Engineer: What surface does this antibody Fv cover on its target, a bacterial carrier domain-containing protein?

The target: MTREEALAAITKALTETVGSVDGDVTEGTDLVADGMLDSLDSMTFLFELENGLGTKLAAIDEAYEDFRVGALVDIVVQATA

The starting Fv: VH: QVQLLESGAELARPGASVKLSCKASGYTFATYQMQWVRQRPGQGLEWIGAILPHKGGTRYSQKFKGKATLTADTSSSTASMQLSSLASEDSAVYYCARDTFTLDYWGQGTSVTVSS VL: DIQMTQSPSSLSASLGGKVTITCKANQDVNDDLAWYQHKPGKGPRLLIYYASKLQSGISSRFSGSGSGRDYSFSISNLEPEDAATYYCLQDRKTPVTFGGGTKLEIK

Predicted starting complex, target first:
């Protein structure tokens, strides 16, 4: 999928995790550092993202800590190629 | 040590419902997916679905939508699956399994027998 | 759905020997492939994940290899306790799917 489609999937998973999202989500956004996710919500977010994609994100494990949207887009594009 | 203890064997009539449970210990229950798999007699393994207990998000195999309902209770560290409208083809051993990189720890299985 | 074709369906081997089991997928699973041992009355036990990585606490007599669609699993220096049914699993795409199993008997 394209980077734009990956961003949309990430934004959808974020909305499903936290209900509503204030402001724009861009590749420059860091979901944790910008206060959109805490540690428990980050696990729910990853679950919702994989569920929406229908595919496992092998680069993401229980120790995964990089919630910059650009990094997540990279992972999603690679996993869906 | 991670342990998944499944509920006891079930005997049910066609059309009934049963609820299977899987009690987890030895890890942070809320943050890891619990997956459900069945094995019918003489057949291989079939994936049913998954739940993430923290917010109760679920996903299901298309085959089991409407058949299985997954829930989780974080206060008791227990995942549950309700099977509805039981038929003879639902006779199987049902497993819960924790998901990390893959399904790394499994319960011992719960036998469900549907007989008229 | 991704179909997993596991071969052989059954196999008999001698103590101290080596066996190899294969799984072929009809789509790339990109190393999201695991191997399990299953004995009657017990839950499956994870042996190999990510195609080739040995699970903690599992003997190095078990190994996995392969990529893309074609994966292999081997047991060396067979022991009596290796008698079991072995399964591959892909969890690259939903639904998660399994190979048909290989029943291993030890002579």
């Amino acid at each position: 999928m394209t980077r734009e489609e990956a961003l949309a999937a990430i934004t959808k998973a974020l909305t499903e995790t936290v209900g509503s999202v204030d402001g724009d989500v861009t590749e420059g956004t860091d979901l944790v550092a910008d206060g959109m996710l805490d540690s428990l919500d980050s696990m729910t977010f990853l679950f919702e993202l994989e569920n929406g994609l229908g595919t496992k994100l092998a680069a993401i494990d229980e120790a995964y800590e990089d919630f910059r949207v650009g990094a997540l887009v990279d992972i999603v594009v690679q996993a869906t190629a | 040590q991670v342990q998944l203890l499944e509920s006891g064997a079930e005997l049910a009539r066609p059309g009934a419902s049963v609820k299977l449970s899987c009690k987890a210990s030895g890890y942070t229950f809320a943050t890891y997916q619990m997956q459900w798999v069945r094995q019918r007699p003489g057949q291989g393994l079939e994936w049913i679905g998954a739940i993430l207990p923290h917010k109760g998000g679920t996903r299901y195999s298309q085959k089991f939508k409407g058949k299985a309902t997954l829930t989780a209770d974080t206060s008791s560290s227990t995942a549950s699956m309700q099977l509805s409208s039981l038929a003879s083809e639902d006779s199987a051993v049902y497993y819960c399994a924790r998901d990390t990189f893959t399904l790394d720890y499994w319960g011992q299985g719960t036998s469900v027998t549907v007989s008229s | 759905d991704i179909q997993m074709t596991q071969s052989p369906s059954s196999l008999s081997a001698s103590l101290g020997g080596k066996v190899t089991i294969t799984c072929k997928a009809n789509q790339d699973v990109n190393d999201d492939l695991a191997w399990y041992q299953h004995k009657p009355g017990k839950g499956p036990r994870l042996l190999i994940y990510y195609a080739s990585k040995l699970q903690s606490g599992i003997s190095s007599r078990f190994s996995g290899s392969g990529s893309g669609r074609d994966y292999s699993f081997s047991i060396s220096n067979l022991e009596p306790e290796d008698a079991a049914t072995y399964y591959c699993l892909q969890d690259r795409k939903t639904p998660v799917t399994f190979g048909g199993g290989t029943k291993l008997e030890i002579k």

Analyst: It covers a helical face around Thr44 and Phe47, and a neighboring loop from Gly54 to Glu62. Target residues have no prefix, while H: and L: mark the binder's heavy and light chains, each numbered sequentially. All structures and binding effects here are computed rather than measured.

Engineer: Each round builds on the incumbent, the best design so far. First is L:D32E, where the aspartate grazes Lys56. How would you describe its impact on binding?

Analyst: Positive, the predictions say, so it becomes the incumbent. The glutamate only brushes Lys56 and Ala58, and L:Arg92 loses a backbone hydrogen bond to Thr55. Longer reach toward the lysine may help, but the contacts don't explain the gain.

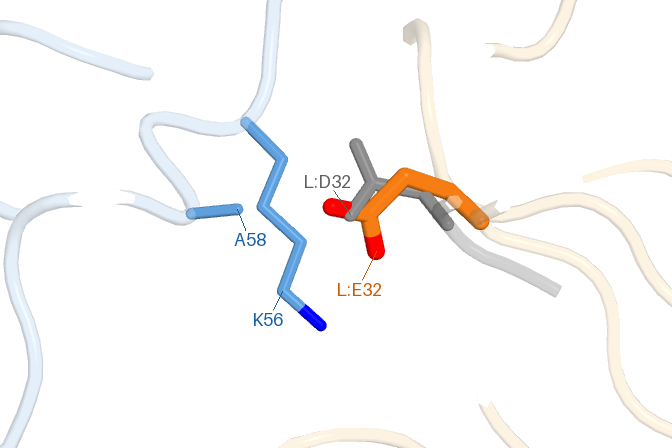
L:D32E beside Lys56 and Ala58, with the old side chain gray, the new one orange and target residues blue. Dashes in these pictures mark polar contacts in a single prediction; a bond that most other predictions lack is treated as absent in the text.

Engineer: H:Ala50 lightly touches Phe47. In what direction, if any, would H:A50F move binding?

Analyst: Sharply downward, by prediction. No reliable bound arrangement emerges, perhaps because the ring has no room beside Phe47.

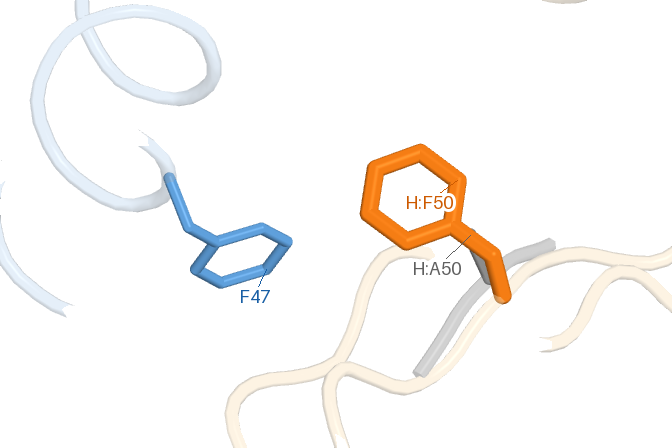
H:A50F beside Phe47.

Engineer: With H:A50V at that same spot by Phe47, would the binder lose grip?

Analyst: Yes, its predicted grip loosens greatly, again without a dependable structure. Since even valine fares badly, this position probably needs a very small side chain.

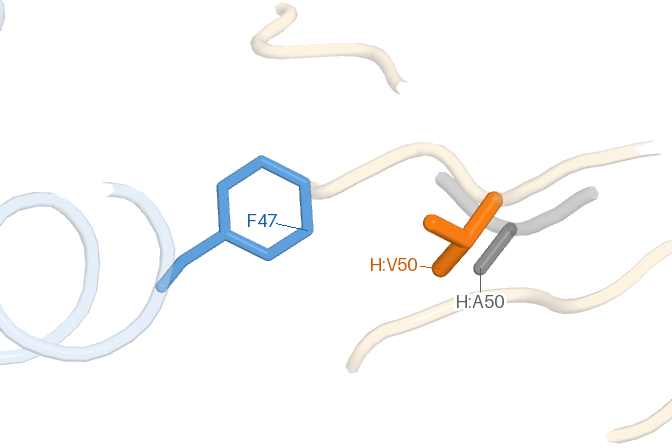
H:A50V beside Phe47.

Engineer: H:Leu52 rests against Met43 and Phe47. What impact would H:L52W have?

Analyst: Strongly negative, as modelled, so leucine stays. The variant can't be placed with confidence; the bulky indole plausibly overfills a space that fits leucine.

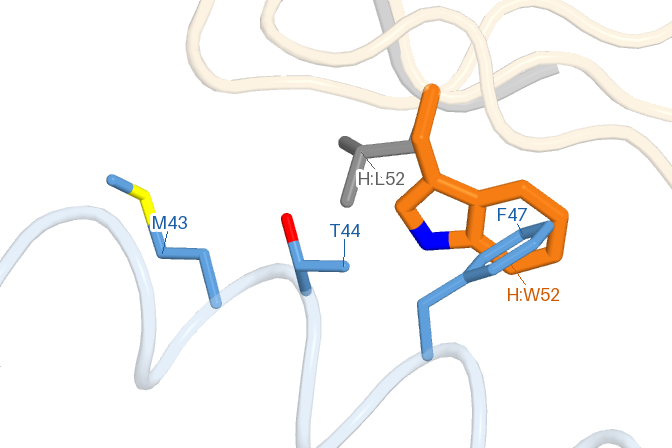
H:L52W overlaid on the earlier design's pose, with Met43, Thr44 and Phe47.

Engineer: H:Gly57 skims Phe47 and Glu48. Which way, if any, would H:G57P move binding?

Analyst: Far upward in the predictions, making a new incumbent. Proline packs against Thr44, Phe47 and Glu48, H:Ala50 settles against Phe47, and the H:His54 backbone gains a hydrogen bond to Thr44. The ring probably fills a gap while stiffening CDR-H2.

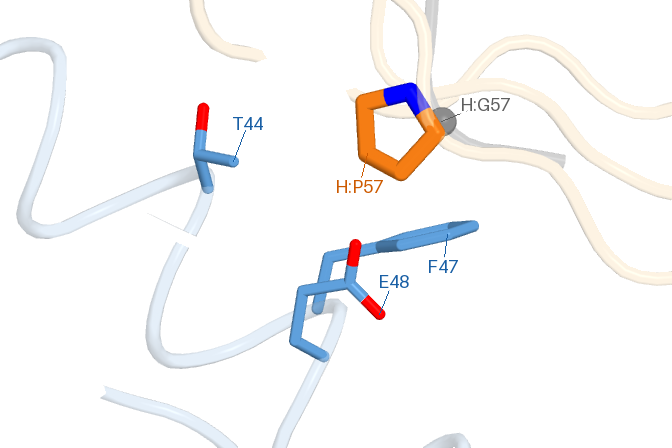
H:G57P with Thr44, Phe47 and Glu48.

Engineer: Besides that proline's packing, H:Thr58 grazes Phe47 and Asn51, and Lys56 has a hydrogen bond to the H:Phe101 backbone and a salt bridge to L:Asp91. Would H:P57R + H:T58K + H:F101H + L:D91N cost grip?

Analyst: Yes, the expected grip is much looser. H:Arg57 packs and pairs with Glu48, but H:Lys58 and H:His101 hardly reach the target. Both of those bonds to Lys56 vanish, leaving L:Asn91 merely resting against it, and neighboring CDR-H2 contacts are lost. No single substitution can be blamed, and none is kept.

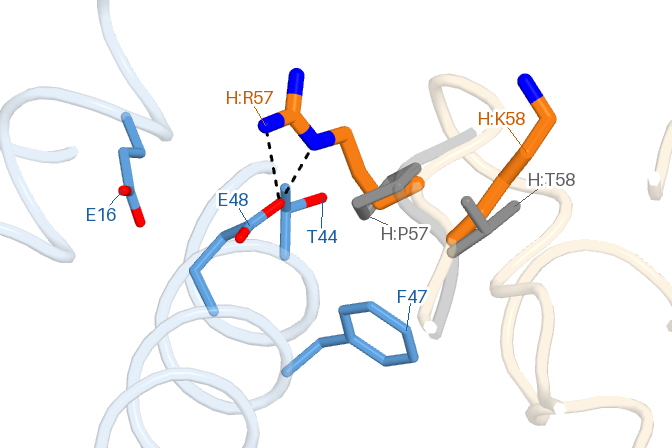
H:P57R + H:T58K with Glu16, Thr44, Phe47 and Glu48.

Engineer: Next is H:M34I + H:F101D + H:L103I + L:R92L. H:Met34 and H:Leu103 have no steady target contact, and the H:Phe101 backbone bonds to Lys56. L:Arg92 now makes backbone hydrogen bonds to Thr55 and Lys56, while its side chain reaches Ala79's backbone. What is the impact?

Analyst: Positive, by prediction, and all four enter the incumbent. Neither isoleucine makes steady contact. H:Asp101 keeps the Lys56 bond, packs against Asp61 and hydrogen-bonds to Glu62's backbone, despite sharing their negative charge. L:Leu92 keeps the backbone bonds but loses Ala79, and L:Glu32 gains a salt bridge with Lys56. The new polar contacts may outweigh the repulsion, though this round can't divide the credit.

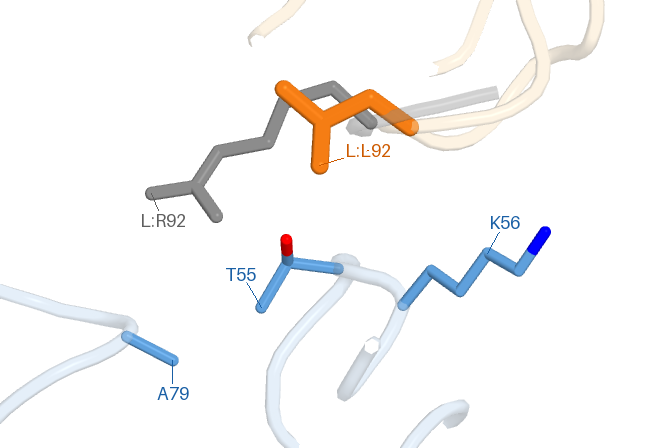
L:R92L with Thr55, Lys56 and Ala79.

Engineer: H:Pro57 now sits against Thr44 and Phe47. Where would H:P57K take binding?

Analyst: Downward, as computed. Lysine keeps that packing, forms a salt bridge with Glu48 and bonds to Glu16's backbone, while H:Leu52 loses Met43. The added bonds apparently can't make up for proline's rigidity.

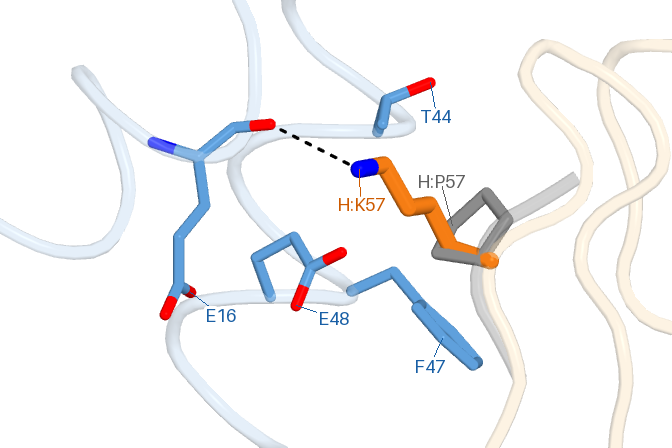
H:P57K with Glu16, Thr44, Phe47 and Glu48.

Engineer: L:Leu92 holds Thr55 and Lys56 through its backbone. Would L:L92D loosen the grip?

Analyst: No, the predicted grip stays about the same, and leucine remains. Both bonds persist, presumably because they need no particular side chain, and L:Lys93 adds a hydrogen bond to Thr55.

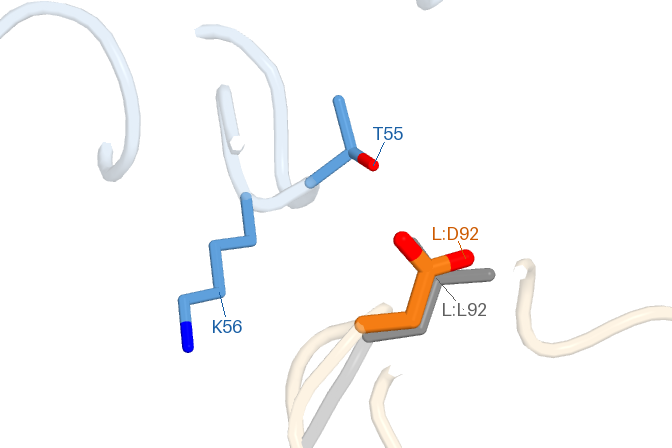
L:L92D with Thr55 and Lys56.

Engineer: Returning to the proline against Thr44 and Phe47, how would you describe the impact of H:P57L?

Analyst: Strongly negative, according to the predictions. Leucine contacts both residues and Glu48, but H:Leu52 loses Met43 and Thr44, and H:His54 loses its hydrogen bond to Asp41. Proline stays; it seems to position its neighbors in a way that hydrophobic bulk can't.

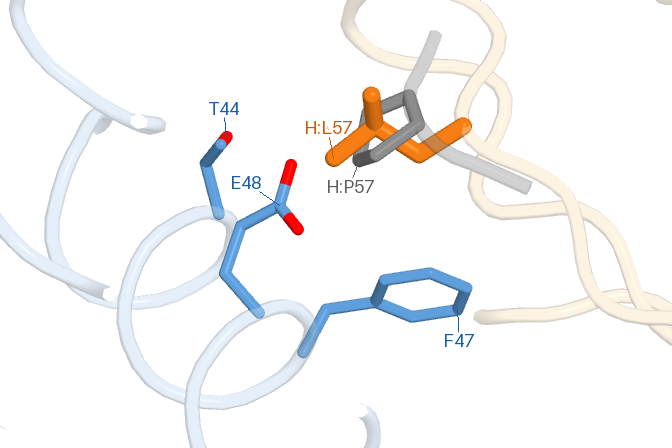
H:P57L with Thr44, Phe47 and Glu48.

Engineer: In what direction, if any, would L:L92I move binding, given leucine's backbone bonds to Thr55 and Lys56?

Analyst: Neither; predicted binding stays roughly put, as does the incumbent. Both bonds survive. The H:Thr58 backbone bonds to Asn51 and H:Arg59 pairs with Glu50, while L:Thr94 loses its backbone bond with Gly54, possibly an even trade.

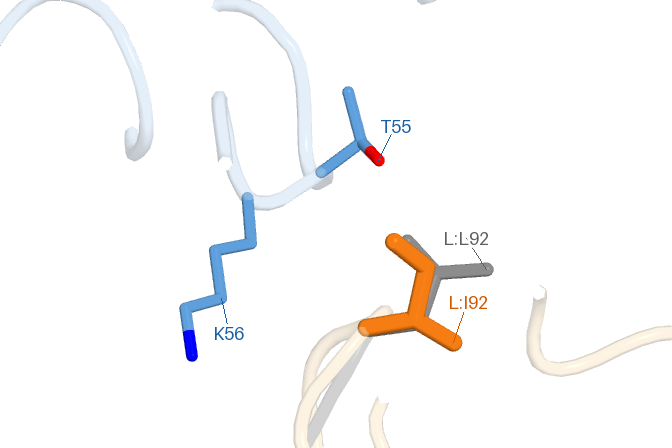
L:L92I with Thr55 and Lys56.

Engineer: H:Tyr32 lies against Glu62 and hydrogen-bonds to it. Would the H:Y32Q variant lose grip?

Analyst: No, its modelled grip is much the same, and tyrosine stays. Glutamine keeps the hydrogen bond while H:Asp101 picks up packing against Glu62, so the aromatic ring looks dispensable.

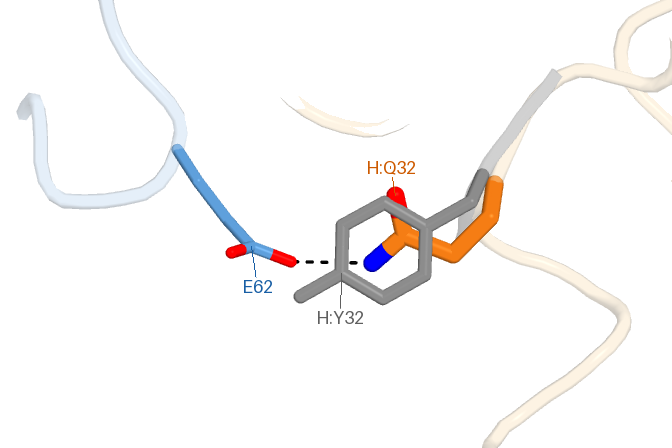
H:Y32Q beside Glu62.

Engineer: L:L92R restores arginine where leucine's backbone meets Thr55 and Lys56. What impact does that have?

Analyst: Negligible, by prediction, so the incumbent stands. Arginine keeps the Lys56 bond and regains Ala79 but loses Thr55. This suggests the earlier four-substitution gain comes from somewhere among the heavy-chain changes.

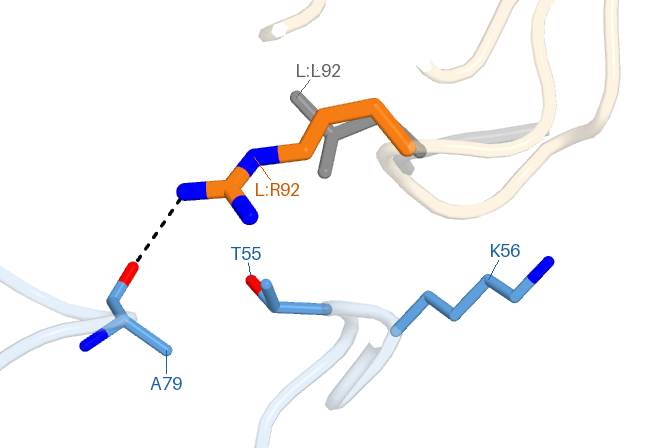
L:L92R with Thr55, Lys56 and Ala79.

Engineer: From the same leucine, bonded to Thr55 and Lys56, which way would L:L92F move binding?

Analyst: No real movement is predicted, and it isn't adopted. Phenylalanine keeps the Lys56 backbone bond and leans on Thr55 instead of bonding to it. Again, the backbone seems to matter most.

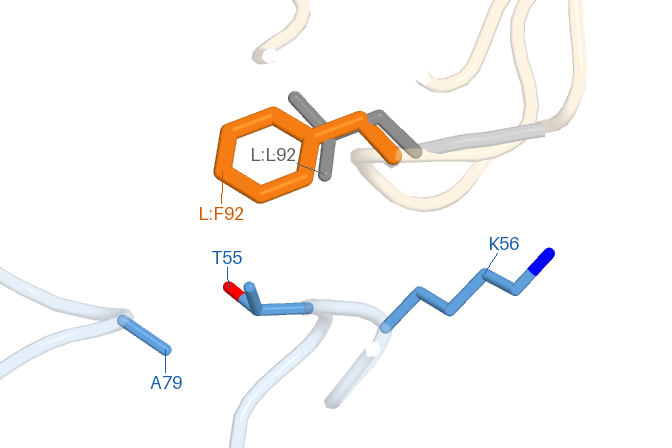
L:L92F with Thr55, Lys56 and Ala79.

Engineer: H:Leu52 nestles among Met43, Thr44 and Phe47, and H:Thr58 brushes Phe47 and Asn51. H:Arg59 lies on Phe47 and bonds to its backbone, while L:Leu92 holds Thr55 and Lys56. Would H:L52Y + H:T58N + H:R59W + L:L92M weaken the grip?

Analyst: Yes, the predicted grip loosens greatly, with no trustworthy complex to inspect. Aromatic crowding around Phe47 is plausible, echoing H:L52W, but the substitutions aren't separated.

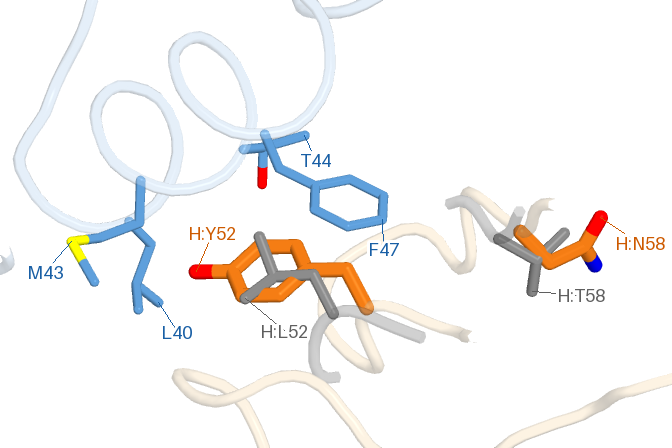
H:L52Y + H:T58N with Leu40, Met43, Thr44 and Phe47.

Engineer: Which design is best overall?

Analyst: The one carrying H:M34I + H:G57P + H:F101D + H:L103I + L:D32E + L:R92L. It is predicted to bind far better than the start, with a confidently modelled interface.

Its sequence: VH: QVQLLESGAELARPGASVKLSCKASGYTFATYQIQWVRQRPGQGLEWIGAILPHKGPTRYSQKFKGKATLTADTSSSTASMQLSSLASEDSAVYYCARDTDTIDYWGQGTSVTVSS VL: DIQMTQSPSSLSASLGGKVTITCKANQDVNDELAWYQHKPGKGPRLLIYYASKLQSGISSRFSGSGSGRDYSFSISNLEPEDAATYYCLQDLKTPVTFGGGTKLEIK

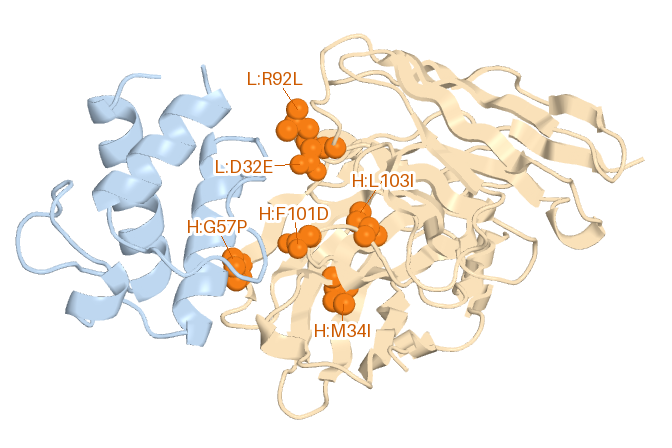
The final complex, with the target pale blue, the binder pale orange and side chains that differ from the start as orange spheres.

Engineer: What does this target want from a binder?

Analyst: Against Thr44 and Phe47, the predictions favor a snug CDR-H2, with small H:Ala50, aliphatic H:Leu52 and rigid H:Pro57, the clearest single gain. Nearby, H:His54 and H:Lys55 give Asp41 polar partners.

Along the target loop, they favor acidic L:Glu32 and L:Asp91 around Lys56, plus backbone hydrogen bonds from CDR-L3 and H:Asp101, though that aspartate's own contribution is unproven. Either tyrosine or glutamine at H:32 can donate a hydrogen bond to Glu62, and L:92 accepts charged, aliphatic or aromatic side chains. The predictions argue against adding bulk at H:50 or H:52, and against giving up H:Pro57, even for an extra salt bridge.